# Tuning a minibinder against a putative gamma-glutamylcyclotransferase

The target, from a Gammaproteobacteria bacterium and possibly just one domain of the protein: MYSVFTYGTLQINEIMQSITGKVFEANYGLLENHARYVIKNKVFPGIIPEPGSIVKGVIYHGIDPISLQYLDAFEDDLYERQTLLIFDKLGNELTAEVYIVNNKYRRLLAGKAWDLDTFRRSHLGPYLASCRRFHNSMSREIHGT

The starting binder, 64 residues long: QASRRSQFSPEELQRAFAEVERELTGPEFRELYRQLYEEGLRLGDEEAARAARRFLDFQERLYR

Folding the sequences together gives this model.
């Protein structure tokens, strides 16, 4: 079982459910020495290492290998998944999987902070529809249905 | 093995956690799920309506 730290659209539980088909236990978390930026021409963000900065987000627990396969396929080549140390709300240190912008795509970062409220207000509905289409397509590949 | 400690004060960490909690559980977020529920019903998209209803009913329990 895996823990996954999310900082963008996946912080929204309905997005996570639409991609994986499951609901997971979620806690608040923080990732140090990283910063979150807008990705050019995308409604979703990316993070890169940045000393002294902090990324706030949501840790999902009990992610099974199949659910992680959905997430890896959804994030595709734009991100590299890494195992990093994070802090929970109680100050406990734990490891989690984190999707970091792949080095070869860093030029796509706009240098502007990404805002969850703007995404929620402007893009959530259409984004959920695309996530559900992704899940159905991926489900056929994984399960032959 | 030695554990790492946060580079930020407890107050800075608490403010960061409070901000993400507000963003995910606030009234504006609840209103959006209500709108998604109504849109699902209007379009006859039962899966979308049911999903939005679940999150509307349990929103504050989803994050600990």
């Amino acid at each position: 079982m895996y823990s996954v730290f999310t900082y963008g659209t996946l912080q929204i539980n309905e997005i996570m459910q639409s991609i994986t088909g499951k609901v997971f236990e979620a806690n608040y978390g923080l990732l140090e020495n990283h910063a979150r930026y807008v990705i050019k021409n995308k409604v979703f963000p990316g993070i890169i290492p940045e000393p002294g900065s902090i990324v706030k987000g949501v840790i999902y627990h009990g992610i099974d290998p199949i659910s992680l396969q959905y997430l890896d396929a959804f994030e595709d080549d734009l991100y590299e998944r890494q195992t990093l140390l994070i802090f929970d709300k109680l100050g406990n240190e734990l490891t989690a999987e984190v999707y970091i912008v792949n080095n070869k795509y860093r030029r796509l970062l706009a240098g502007k902070a990404w805002d969850l409220d703007t995404f929620r207000r402007s893009h959530l509905g259409p984004y959920l529809a695309s996530c559900r289409r992704f899940h159905n397509s991926m489900s056929r590949e994984i399960h032959g249905t | 093995q030695a554990s790492r400690r946060s580079q930020f004060s407890p107050e800075e960490l608490q403010r960061a956690f409070a901000e993400v909690e507000r963003e995910l559980t606030g009234p504006e977020f609840r209103e959006l799920y209500r709108q998604l529920y109504e849109e699902g019903l209007r379009l006859g998209d039962e899966e979308a309506a049911r999903a939005a209803r679940r999150f509307l009913d349990f929103q504050e329990r989803l994050y600990r």

The binder's first helix lies along target strand residues Tyr28, Leu30 and Lys56. Its second meets target Ile12, Arg120 and Leu124, while its third helix and tail run past target Asn13, Glu14 and Ala26.

All structures and binding effects here come from computation, and none has been measured. Mutations are always in the binder, and each round is compared with the parent, the best design so far.

## Round 1: Phe17 to Tyr

Due to Phe17 to Tyr, the predicted interaction is undermined. Phe17, in the first helix, rests against target Tyr28, Gly29, Leu30, Asp88 and Lys89. Tyrosine adds only a hydroxyl, but the variant has no reliable pose to show what that group does.

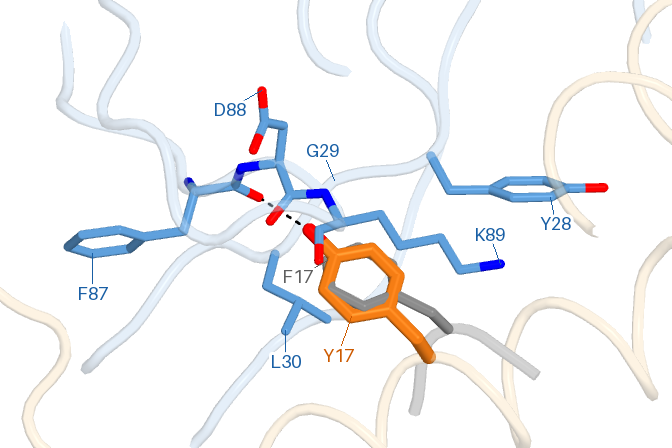
Phe17 to Tyr near target Tyr28, Leu30 and Lys89, with the old side chain gray, the new one orange and target residues blue. Only one of the repeated predictions is pictured each time, with dashes for its possible hydrogen bonds; only those that persist from model to model count as bonds in the text.

## Round 2: Phe17 to Glu, Phe29 to Asp, Ala51 to Leu, Arg54 to Asn

Judged against the parent, these mutations confer diminished predicted binding, and the pose becomes uncertain. Ala51 and Arg54 only graze the target. The likelier trouble is replacing Phe17 and Phe29 with acids, which are costly to bury, though no mutation is isolated.

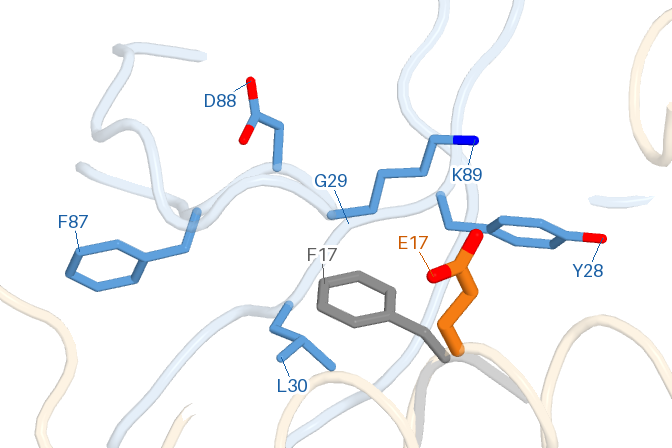
Phe17 to Glu near target Tyr28, Leu30 and Asp88.

## Round 3: Leu13 to Glu, Phe17 to His, Glu21 to Ile, Glu23 to Pro

For the modelled complex, this combination is an affinity-reducing change. No dependable pose emerges. Leu13 and Phe17 both cover target Leu30 in the parent, so polar replacements may weaken that patch, and proline could distort the first helix.

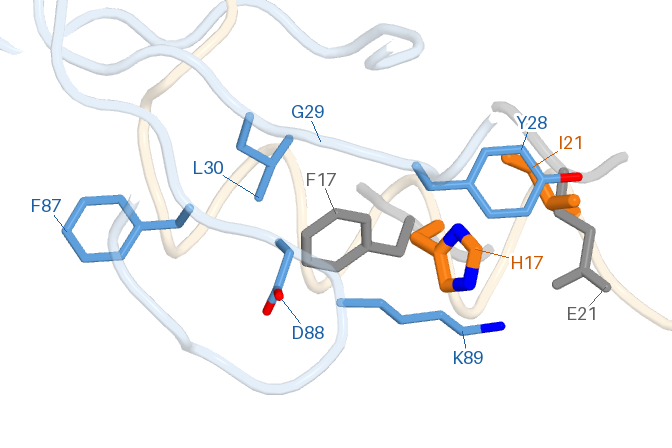
Phe17 to His and Glu21 to Ile, overlaid on the parent's pose near target Tyr28, Leu30 and Lys89.

## Round 4: Glu23 to Gln, Ala51 to Lys

Introducing Glu23 to Gln and Ala51 to Lys lowers the predicted affinity. Glu23 touches target Leu116 and sits near the acidic Asp115 and Asp117, so neutralizing it looks reasonable. Yet the variant cannot be placed confidently, and the old contacts don't explain why.

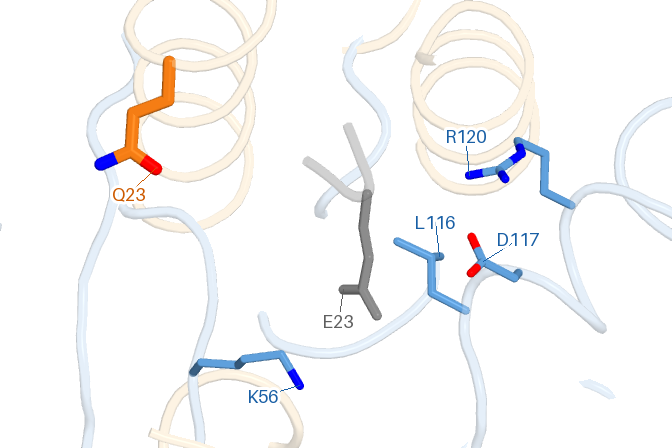
Glu23 to Gln, overlaid on the parent's pose near target Lys56, Leu116 and Asp117.

## Round 5: Phe29 to Met

Next to the parent, the Phe29 to Met variant is predicted to bind better. In the second helix, methionine meets target Ile12 and Arg120 just as the ring did, and its flexible chain may fit between them more easily. Binder Arg64 gains a backbone hydrogen bond to target Asn27, while the first helix loses some contact. Met29 is carried forward.

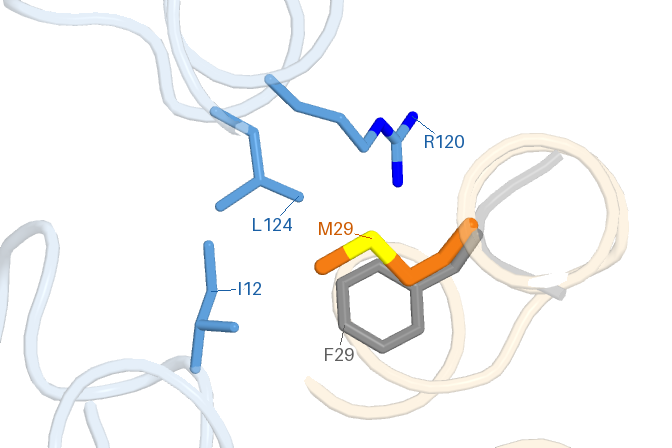
Phe29 to Met near target Ile12, Arg120 and Leu124.

## Round 6: Tyr63 to Ile

Due to Tyr63 to Ile, the modelled interaction is badly undermined, leaving no trustworthy pose. Tyr63, in the tail, hydrogen bonds to the backbone of target Gln11 and Asn13 and leans on Ala26, Tyr28 and Val58. Isoleucine's side chain cannot make those bonds, which this parent may depend on.

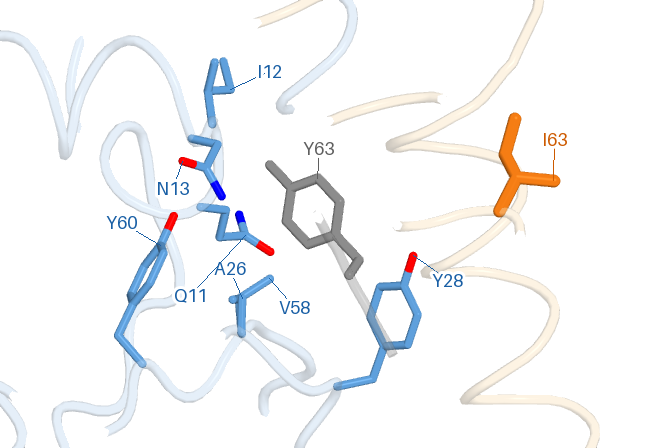
Tyr63 to Ile, overlaid on the parent's pose near target Gln11, Asn13 and Tyr28.

## Round 7: Leu13 to Lys, Phe17 to Tyr

Judged against the parent, this pair confers improved predicted binding. Lys13 lies against target Leu30, which Leu13 was by now only brushing. Tyr17 keeps the old ring's contacts and adds hydrogen bonds to the backbone of target Asp88 and Lys89. The same tyrosine lost in round 1, so it may need Lys13 or Met29 alongside it. Both mutations stay.

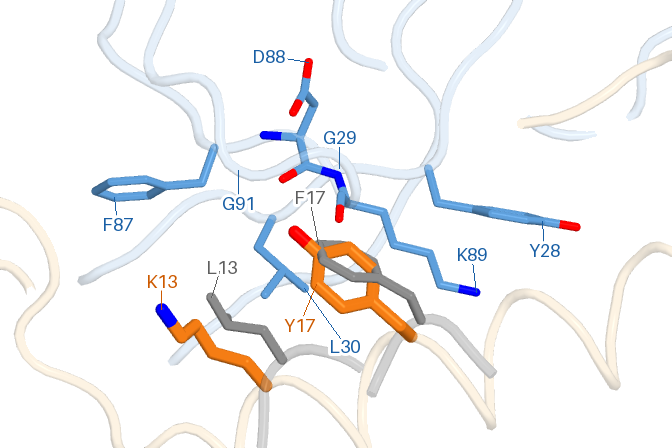
Leu13 to Lys and Phe17 to Tyr near target Leu30, Asp88 and Lys89.

## Round 8: Glu28 to Trp

For the modelled complex, Glu28 to Trp is a strongly affinity-reducing change. Glu28, in the second helix, forms a salt bridge with target Arg120. Tryptophan still touches that arginine and removes a like-charge pairing with target Asp117, but the lost salt bridge apparently matters much more.

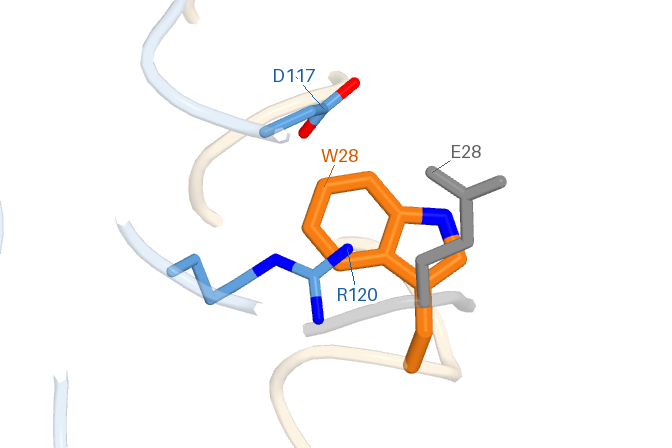
Glu28 to Trp near target Asp117 and Arg120.

## Round 9: Phe8 to His, Leu24 to Ile

Introducing Phe8 to His and Leu24 to Ile lowers the computed affinity. His8, in the opening loop, gains hydrogen bonds to target Glu32 and the Gly52 backbone but loses Ser53. Ile24 trades target Ile12 for Tyr28. Losing nonpolar contact may outweigh the new bonds, though either mutation could be responsible.

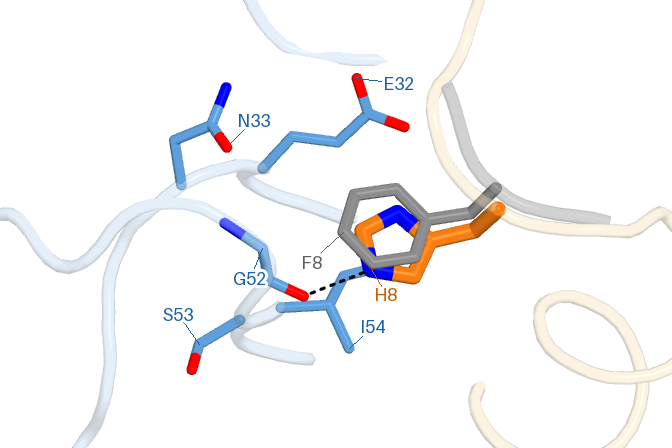
Phe8 to His near target Glu32, Gly52 and Ile54.

## Round 10: Gln7 to Tyr, Glu23 to Trp, Leu32 to Gln, Ala51 to Tyr

Next to the parent, this variant is predicted to bind far worse, and its placement is unresolved. It removes the salt bridge Glu23 now makes with target Lys56, puts a polar group where Leu32 met target Arg120 and Leu124, and adds bulky rings. Any of these could contribute.

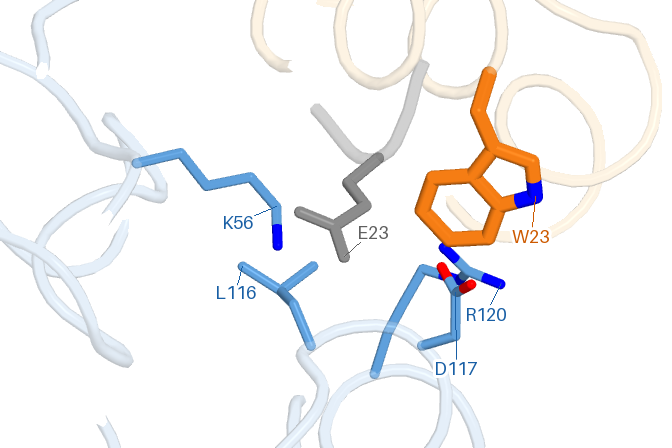
Glu23 to Trp, overlaid on the parent's pose near target Lys56, Leu116 and Arg120.

## Round 11: Arg5 to Asn, Ala51 to Arg

Due to Arg5 to Asn and Ala51 to Arg, the predicted interaction is reinforced. Arg5 hardly reached the target, whereas Asn5 touches target Phe87 and hydrogen bonds to Glu93. In the third helix, Arg51 lies against target Arg132 despite their like charges, and binder Phe55 settles onto target Asn13, Glu14 and Gln17. Both mutations are kept and share the credit.

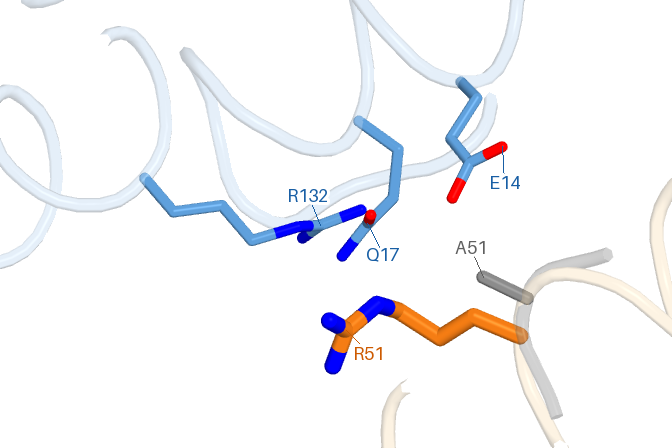
Ala51 to Arg near target Glu14, Gln17 and Arg132.

## Round 12: Gln59 to Asn

Judged against the parent, Gln59 to Asn confers improved binding in the prediction. Gln59, in the third helix, has no consistent target contact, and the shorter asparagine merely skims target Asn13, so the contacts don't account for the gain. Asn59 joins the parent.

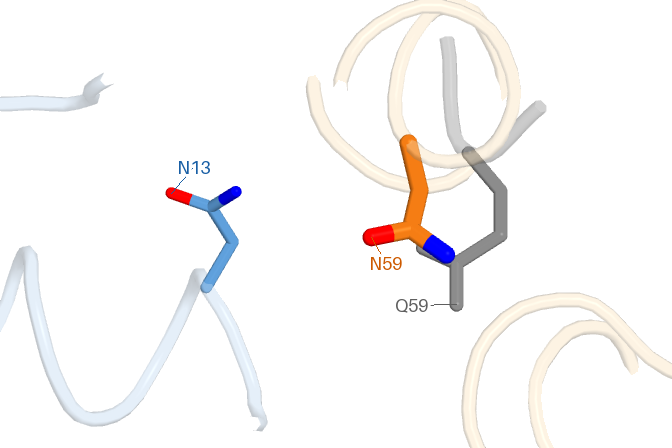
Gln59 to Asn near target Asn13.

## Round 13: Thr25 to Gly, Leu32 to Ala, Arg54 to Phe, Tyr63 to Ile

For the modelled complex, this set is an affinity-enhancing change. Gly25, at the end of the first helix, makes a backbone hydrogen bond to target Tyr28, and Phe54 finds a nonpolar partner in target Val23. Ala32 keeps target Arg120 but gives up Leu124.

Ile63 loses the tyrosine's hydrogen bonds while retaining target Ala26, Tyr28 and Val58. That swap was very costly in round 6, so the mutations since then, including its companions here, presumably compensate. All four are carried forward.

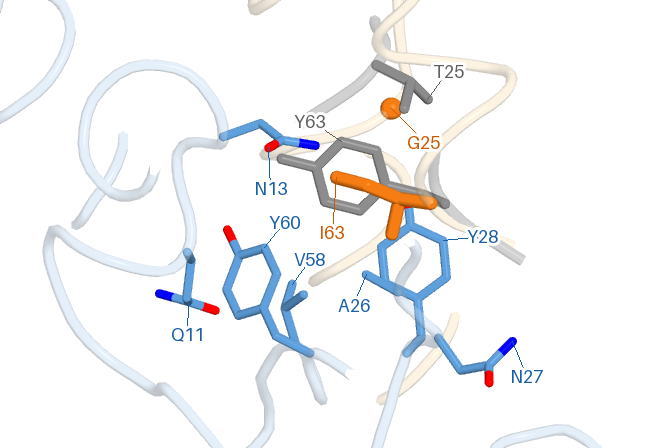
Tyr63 to Ile and Thr25 to Gly near target Ala26, Tyr28 and Val58.

## Round 14: Leu24 to Phe

Introducing Leu24 to Phe sharply lowers the predicted affinity, and no convincing pose remains. Leu24 nestles among target Gln11, Ile12 and Leu116. Phenylalanine is also hydrophobic, so its larger, flat shape is probably the problem.

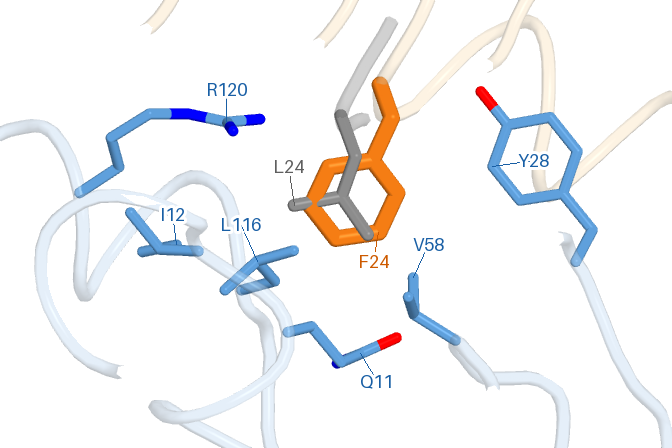
Leu24 to Phe near target Gln11, Ile12 and Leu116.

## Round 15: Tyr17 to Phe, Leu24 to Thr

Next to the parent, this variant is expected to bind worse. Phe17 keeps the ring contacts but drops the hydrogen bonds to the backbone of target Asp88 and Lys89. The smaller Thr24 hydrogen bonds to target Tyr28 but no longer reaches Ile12 or Leu116. Either loss could explain the decline.

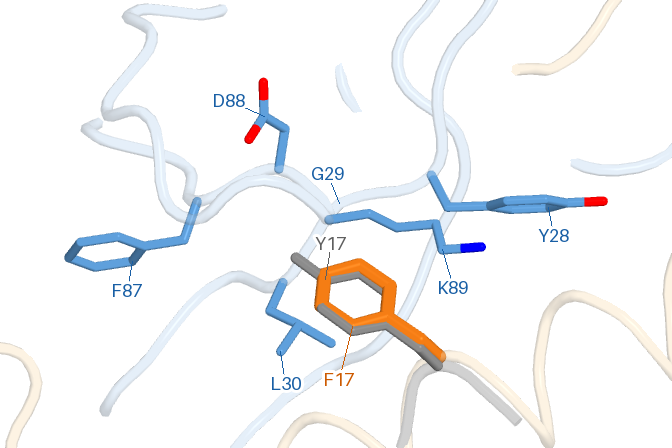
Tyr17 to Phe near target Tyr28, Asp88 and Lys89.

## Round 16: Glu23 to Ala, Leu24 to His

Due to Glu23 to Ala and Leu24 to His, the computed interaction is severely undermined. Alanine cannot form the salt bridge to target Lys56, and histidine brings a polar ring to leucine's largely nonpolar niche. With the pose in doubt, both remain suspects.

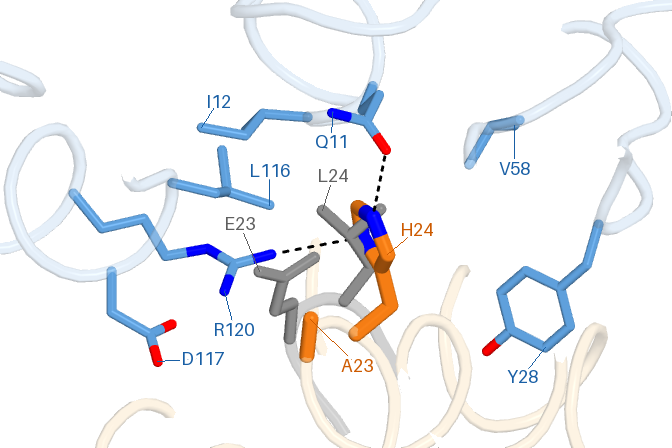
Leu24 to His and Glu23 to Ala near target Ile12, Leu116 and Asp117.

## The resulting design

The best design comes from round 13. It has a confidently modelled interface and is predicted to bind far better than the start.

Its sequence: QASRNSQFSPEEKQRAYAEVERELGGPEMREAYRQLYEEGLRLGDEEAARRARFFLDFNERLIR

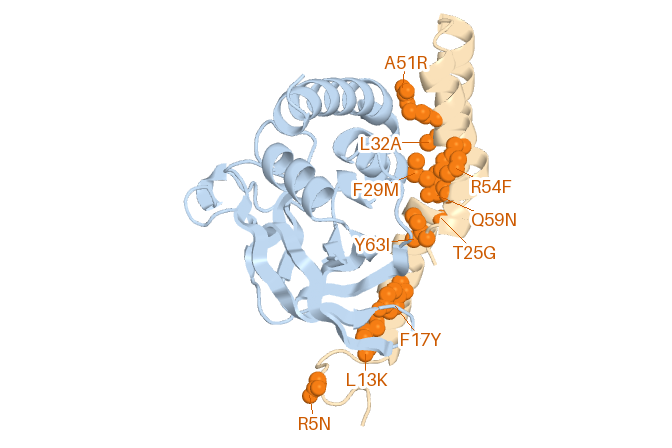
The final complex, with the target pale blue, the binder pale orange and side chains that differ from the start as orange spheres.

## What this target wants

The predictions favor an aromatic ring at binder position 17, over target Tyr28 to Leu30. Tyrosine adds backbone hydrogen bonds there, at least with Lys13 and Met29 present. Around target Ile12, they favor leucine at 24 and methionine over phenylalanine at 29. Binder Phe8, Phe54 and Phe55 extend the nonpolar contact.

They also favor glutamate at 28, paired with target Arg120, and less certainly at 23, paired with target Lys56. Every variant replacing Glu23 fared worse, but each carried other mutations.

The changes to avoid, on these predictions, are reshaping Leu24, trading salt bridges for bulk and putting acids in place of the central hydrophobic residues. Position 63 needs a side chain that covers target Ala26, Tyr28 and Val58, and whether isoleucine can replace tyrosine there depends on the rest of the binder.